The target is large ribosomal subunit protein bL21, from bacteria.

Target sequence: MYAVVKTGGKQYRVEENQVLQVELMGDIGESISLTPLMLVDGSTVLAKPSELENVNVNAEIVDRGKSKKITGFTYKNKSNQRRRWGHRQNYNEIKITSISRNK

Starting binder, a nanobody: QVQLQESGGGLVQAGGSLRLSCAASGSISSNDIMGWYRQAPGKEREFVAGILVGVLTEYADSVKGRFTISRDNAKNTVYLQMNSLKPEDTAVYYCAVQRGPPGPIPWDEEEYYDYWGQGTQVTVSS

The two are predicted to dock like this:
Amino acid sequence: MYAVVKTGGKQYRVEENQVLQVELMGDIGESISLTPLMLVDGSTVLAKPSELENVNVNAEIVDRGKSKKITGFTYKNKSNQRRRWGHRQNYNEIKITSISRNK
Amino acid sequence: QVQLQESGGGLVQAGGSLRLSCAASGSISSNDIMGWYRQAPGKEREFVAGILVGVLTEYADSVKGRFTISRDNAKNTVYLQMNSLKPEDTAVYYCAVQRGPPGPIPWDEEEYYDYWGQGTQVTVSS
Repeated sequence: MYAVVKTGGKQYRVEENQVLQVELMGDIGESISLTPLMLVDGSTVLAKPSELENVNVNAEIVDRGKSKKITGFTYKNKSNQRRRWGHRQNYNEIKITSISRNK
Repeated sequence: QVQLQESGGGLVQAGGSLRLSCAASGSISSNDIMGWYRQAPGKEREFVAGILVGVLTEYADSVKGRFTISRDNAKNTVYLQMNSLKPEDTAVYYCAVQRGPPGPIPWDEEEYYDYWGQGTQVTVSS
């Protein structure tokens, strides 16, 4: 099971217990909710807004850093750097704590 | 191993429409990203559109509202409906497939696409 979430103008495929870098969202230790665009669970795909109302993607902020000019994958993101021109951006590392369908 | 074959290219007048098809052979999951790129003479290859699970789509700004990507998972085929074509759309159009780990979705990052078709020529006359 995975979800696609949107935060900071970027889309992420996420699974439970995954750690990812995102734009600043808060302080270390803070719990946050991410906006789901899609949930994929086996052959089930939820993508309609009405279906996603009951989908929850929760994360915890686990670290904070400044944006890097390097890492294997992040260099591709750097090629689109209108913000890089002016200064380095802070980021959070977040851990996906749960992906659930509840009512 | 995945093999991709594009079809549906040709010559069309400005304002016209074409529908491209890309048939995939080999093991393609509905969870793989299928996309379209294009390369005009003397230019770098550029992203056109991508689709995940037949539902989540992304488009280049230059084609939004004119092009529609769709996917038939049963046939392992992706389509690009191109409407309101302009001479600037003249290019070789390539189908591509990306297998990606969890993380950012690199729709327009050419190096993340593992498999490419041979291309089909689209020529839009004024």

Every structure and every outcome below is the output of a prediction model, and none has been tested at the bench.

## Variant 1: G100A with I105V

Each variant is judged against the parent sequence, meaning the best design so far; here that is the starting binder. Binder residues are counted straight along the chain. G100 and I105 both sit in CDR3, the longest and most variable loop. The swaps add a methyl group at 100 and trim one from 105. The model cannot place the parent sequence on the target with confidence, so what either residue touches is unknown.

The prediction shows no real change, and the parent sequence stays. The new side chains have no trustworthy placement either, so the contacts cannot say why.

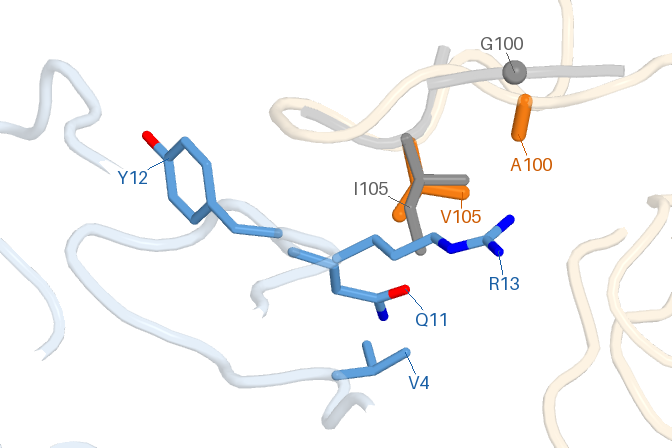
Close-up of G100A and I105V near target residues V4, Q11, Y12 and R13, with the old side chains gray, the new ones orange and the target blue. The close-ups each come from a single predicted structure, whose polar contacts are dashed; the description keeps to bonds found in a majority of the models.

## Variant 2: Y112M

Y112 lies late in CDR3. The swap trades an aromatic ring with a hydroxyl for a flexible, greasy methionine. The old residue's contacts are again unknown, because the parent sequence is unchanged.

Predicted binding comes out level, so Y112 is kept. M112 has no reliable position, which leaves nothing to interpret.

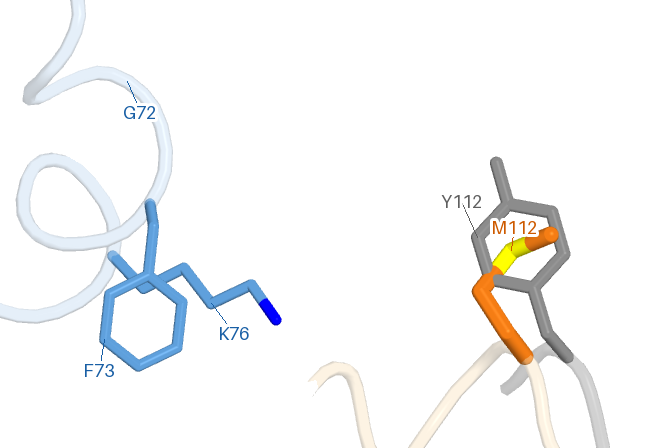
Close-up of Y112M with target residues G72, F73 and K76.

## Variant 3: E109D

Also in CDR3, E109 becomes aspartate: the same negative charge on a shorter side chain. No dependable contact is known for E109.

The variant is predicted to do neither better nor worse, and the parent sequence carries on. D109 cannot be placed confidently. The swap is mild, keeping the charge, so a flat result is unsurprising.

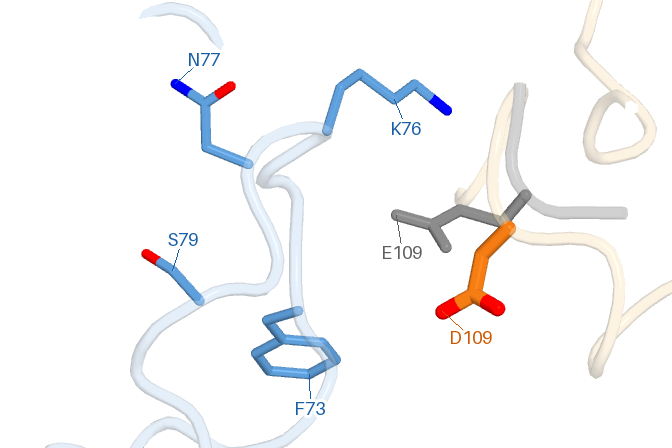
Close-up of E109D with target residues F73, K76, N77 and S79.

## Variant 4: L52I

This swap moves to CDR2, where L52 becomes isoleucine, an equally greasy side chain of the same size but a different branching pattern. What L52 touches in the parent sequence is not established.

There is no predicted gain or loss, and L52 stays. With I52 lacking a confident placement too, the result says little about this position.

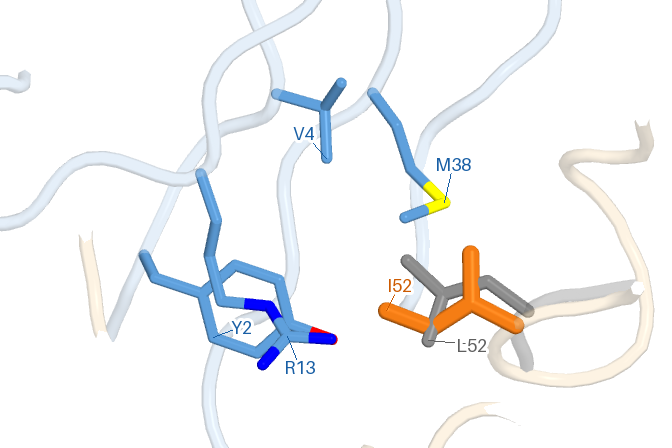
Close-up of L52I with target residues Y2, V4, R13 and M38.

## Variant 5: P104W with I105Y

Two neighbors at the middle of CDR3 both become aromatic. P104 is a rigid proline and I105 a greasy, branched side chain; neither has a reliable contact in the parent sequence.

The pair is predicted to rank about level with the parent sequence, which is retained. Neither ring finds a confident place on the target. Bulk and aromaticity alone, it seems, do not settle this loop.

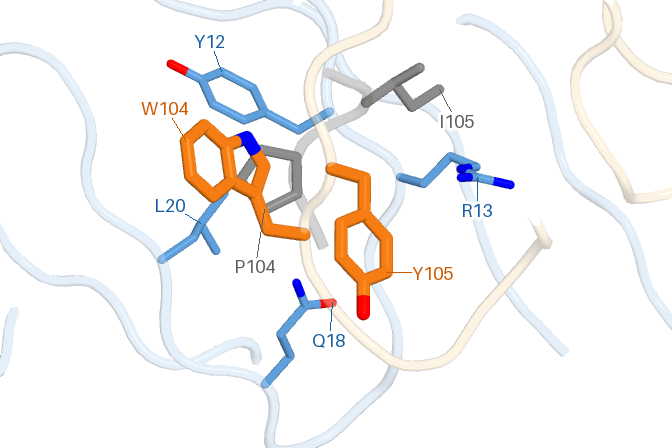
Close-up of P104W and I105Y with target residues Y12, R13, Q18 and L20, the old binder laid onto the new pose.

## Variant 6: P104L

Here P104 changes alone, to leucine, which is greasy and flexible where proline is rigid. The old residue still has no known contact.

This brings a large predicted gain, and P104L becomes part of the parent sequence. The model now places L104 against the target's K10 and Y12. A likely reason is that leucine offers a flexible hydrophobic side chain that can settle against the tyrosine ring and the carbon chain of the lysine.

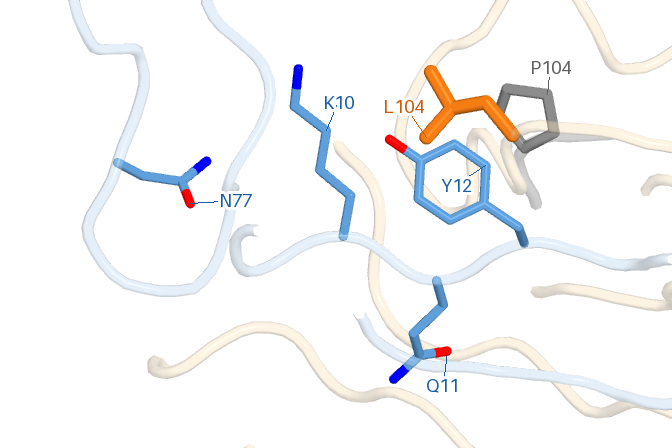
Close-up of P104L with target residues K10, Q11, Y12 and N77.

## Variant 7: I105L with E111D

With a pose to read, I105 turns out to be busy: it rests against the target's V4, Q11, Y12 and R13, and its backbone hydrogen-bonds to the backbone of Q11. E111, further along CDR3, has no steady contact. I105 becomes leucine, and E111 becomes the shorter aspartate.

The result is a predicted loss, so both swaps are dropped. Yet L105 keeps the same neighbors and the same backbone bond, and D111 touches nothing steadily. The contacts do not explain the drop, and the pair cannot be separated.

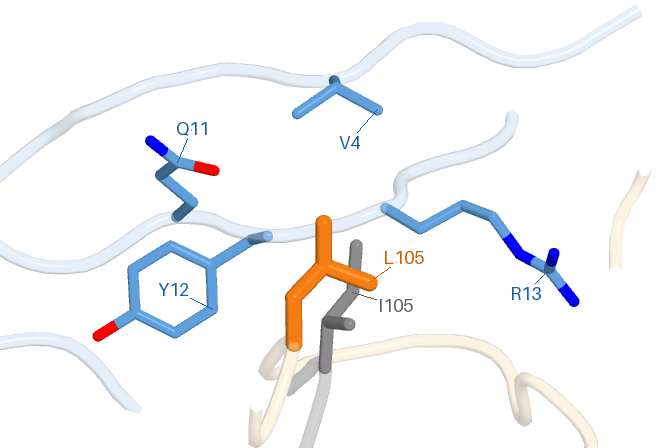
Close-up of I105L with target residues V4, Q11, Y12 and R13.

## Variant 8: V55T

V55, in CDR2, only grazes the target's M38, V45 and A47. Threonine has nearly the same shape but swaps a methyl for a hydroxyl.

Predicted binding holds steady, and V55 remains. T55 sits more firmly against A47 but no longer reaches M38 or V45, while the binder's L56 gains contact with L37. These small shifts may simply offset one another.

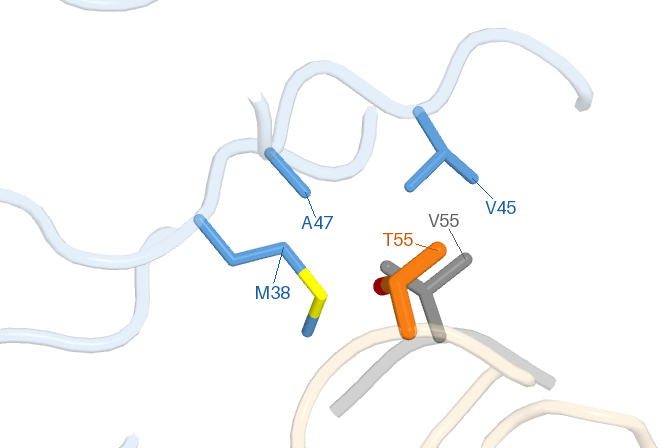
Close-up of V55T with target residues M38, V45 and A47.

## Variant 9: P102V with L104V

Both CDR3 residues become valine. P102 lightly touches the target's R13 and Q18; L104 lies against K10 and Y12.

The outcome is a predicted loss, and the parent sequence is kept. V102 picks up V14, E15 and Q18, while V104 holds on to K10 and Y12. More neighbors at 102 therefore do not bring a better prediction. Valine's shorter side chain may fill the space at 104 less well, but the paired swaps leave that unproven.

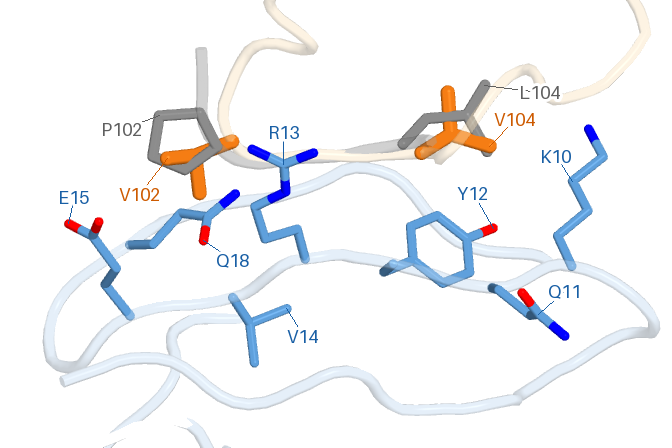
Close-up of P102V and L104V with target residues K10, Q11, Y12, R13, V14, E15 and Q18.

## Variant 10: V53T with E109H

V53, in CDR2, sits against the target's M38 and V45. E109, in CDR3, has no steady contact. The swaps make 53 more polar and replace a negative charge at 109 with histidine.

Together they give a predicted gain, and both enter the parent sequence. T53 keeps M38 and V45, H109 still touches nothing steadily, and the binder's L56 newly meets L37. That extra greasy contact may help, but neither swap can be given the credit.

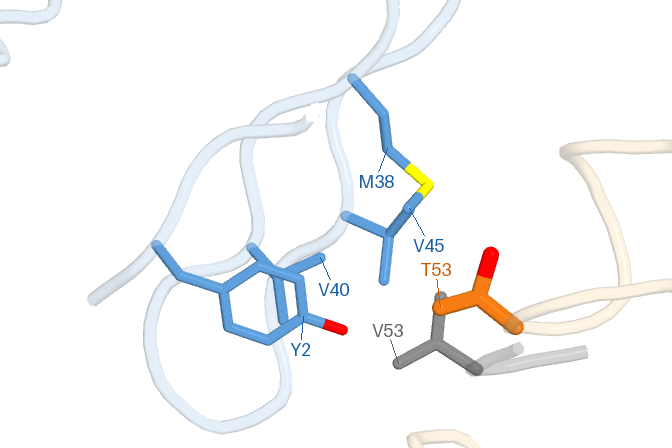
Close-up of V53T with target residues Y2, M38, V40 and V45.

## Variant 11: G100D

G100 has no side chain to offer, but its backbone makes a hydrogen bond to the target's R13. Aspartate adds a negative charge close to that positive residue.

On paper the charges look complementary, but the model returns a predicted loss, and G100 stays. D100 makes no steady contact, and the bond to R13 is gone. Perhaps the added bulk and charge do not suit the loop here.

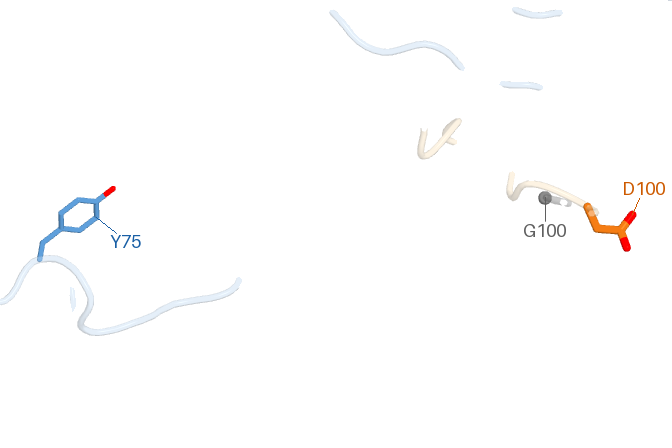
Close-up of G100D with target residue Y75.

## Variant 12: G103T

G103, also in CDR3, contributes only its backbone, which hydrogen-bonds to the backbone of the target's R13. Threonine adds a small side chain with both a methyl and a hydroxyl.

This is a predicted gain, and T103 joins the parent sequence. The backbone bond to R13 survives, and T103 now also rests against Y12 and L20 and hydrogen-bonds to Q18. A side chain that is part greasy, part polar plausibly suits such mixed surroundings. Backbone bonds to R13 from N31 and G100 disappear, so neither seems indispensable.

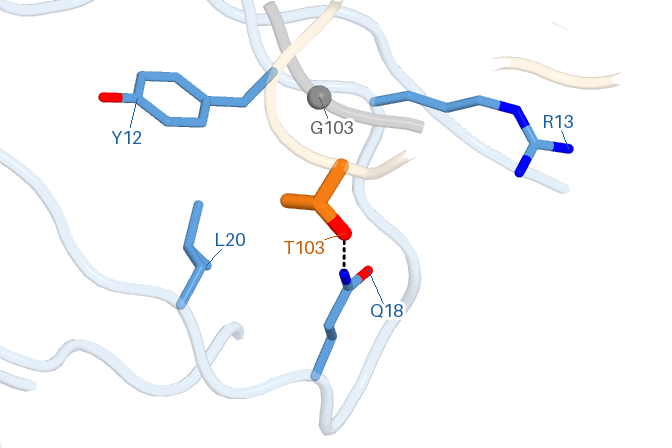
Close-up of G103T with target residues Y12, R13, Q18 and L20.

## Variant 13: L56I with E58V

L56, in CDR2, lies against a greasy patch of the target: V4, L37 and M38. E58 just brushes Q11. Isoleucine keeps the size and greasiness of leucine but changes its shape; valine removes a charge.

The model predicts a large loss, so the parent sequence stands. Neither new residue has a confident placement. The altered shape at 56 may fit the patch poorly, though the change at 58 could share the blame.

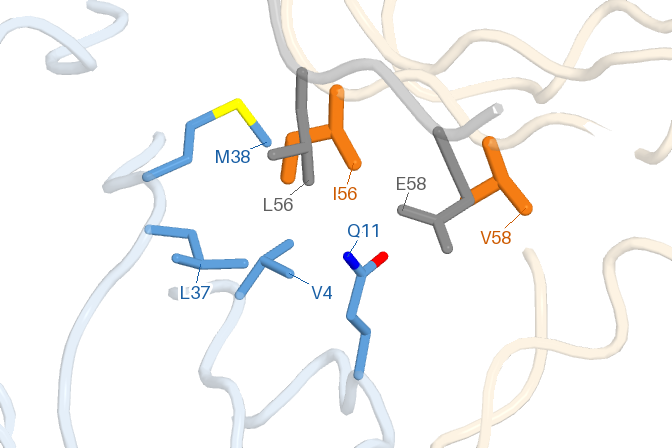
Close-up of L56I and E58V with target residues V4, Q11, L37 and M38.

## Variant 14: L56N with W107V

L56 changes again, this time to polar asparagine, alongside W107 in CDR3. W107 both lies against the target's Q11 and hydrogen-bonds to it; valine is much smaller and cannot form a side-chain hydrogen bond.

Another large predicted loss follows, and both original residues stay. The confident pose vanishes. Putting a polar group among greasy neighbors and removing a large aromatic would each be expected to hurt, but their shares cannot be told apart.

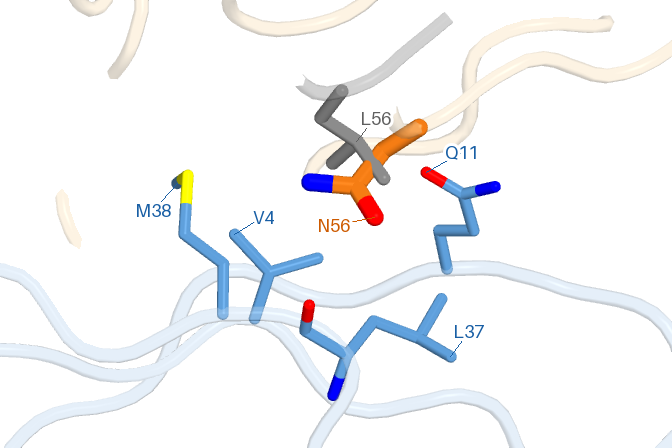
Close-up of L56N with target residues V4, Q11, L37 and M38.

## Variant 15: N31D with G54S

N31, in CDR1, touches the target's Y2 and hydrogen-bonds to it. G54, in CDR2, has no steady contact. Aspartate is close to asparagine in size but negatively charged; serine adds a small hydroxyl.

The prediction barely moves, and the parent sequence is retained. D31 keeps both interactions with Y2, S54 touches nothing steadily, and V55 gains contact with M38. That extra contact brings no visible benefit.

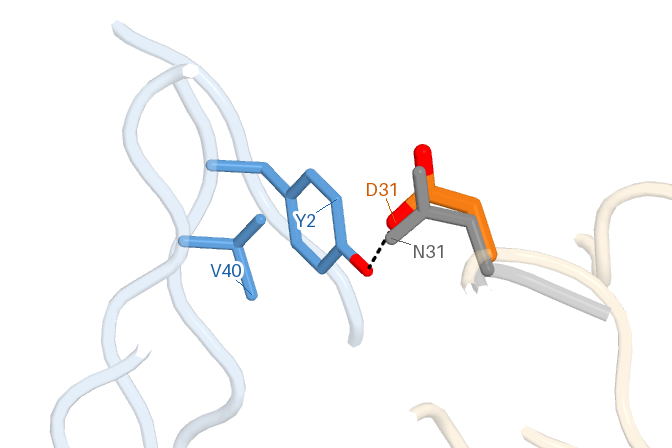
Close-up of N31D, from the variant that also carries G54S, with target residues Y2 and V40.

## Variant 16: N31D

The same CDR1 swap is now made alone, against the same contact and hydrogen bond to Y2.

Again there is no predicted change, and N31 stays. D31 reproduces both interactions, so the added charge appears to matter little beside Y2.

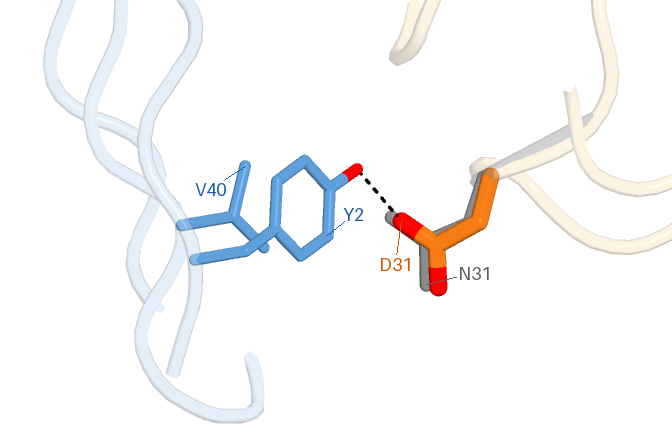
Close-up of N31D as a single swap, with target residues Y2 and V40.

## The resulting design

The best design is the parent sequence from variant 12, carrying V53T, G103T, P104L and E109H. It has a large predicted gain over the starting binder, with moderate confidence in its modelled interface.

Final binder: QVQLQESGGGLVQAGGSLRLSCAASGSISSNDIMGWYRQAPGKEREFVAGILTGVLTEYADSVKGRFTISRDNAKNTVYLQMNSLKPEDTAVYYCAVQRGPPTLIPWDHEEYYDYWGQGTQVTVSS

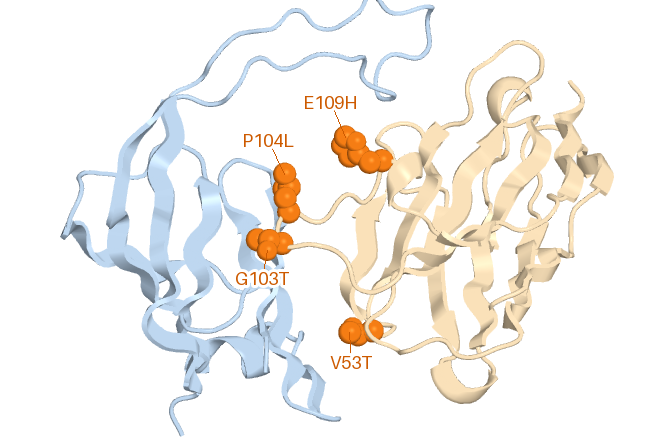
The whole final complex, with the target pale blue, the binder pale orange and the side chains that differ from the start shown as orange spheres.

## What this target wants from a binder

The predictions favor a CDR3 that lies along the target's K10 to R13 stretch and reaches Q18 and L20. Position 104 wants a flexible, greasy side chain: leucine gave the clearest single gain, while proline and a paired tryptophan left the pose unsettled. Position 103 favors a small side chain with both greasy and polar character, as in threonine. Isoleucine at 105 is worth keeping, though the evidence against leucine comes from a paired swap. At 100, glycine is preferred to aspartate.

From CDR2, L56 covers the greasy patch of V4, L37 and M38. Both variants that changed it fared much worse, so leucine looks important, but each carried a second swap. W107, with its contacts to Q11, is best kept for the same reason and with the same doubt. Threonine at 53 is compatible with M38 and V45, though its own benefit was never isolated from that of H109.

At 31, asparagine and aspartate serve equally well beside Y2. What to avoid, on these predictions, is a polar side chain facing the greasy patch, a charge at 100, and the assumption that more contacts always mean a better binder.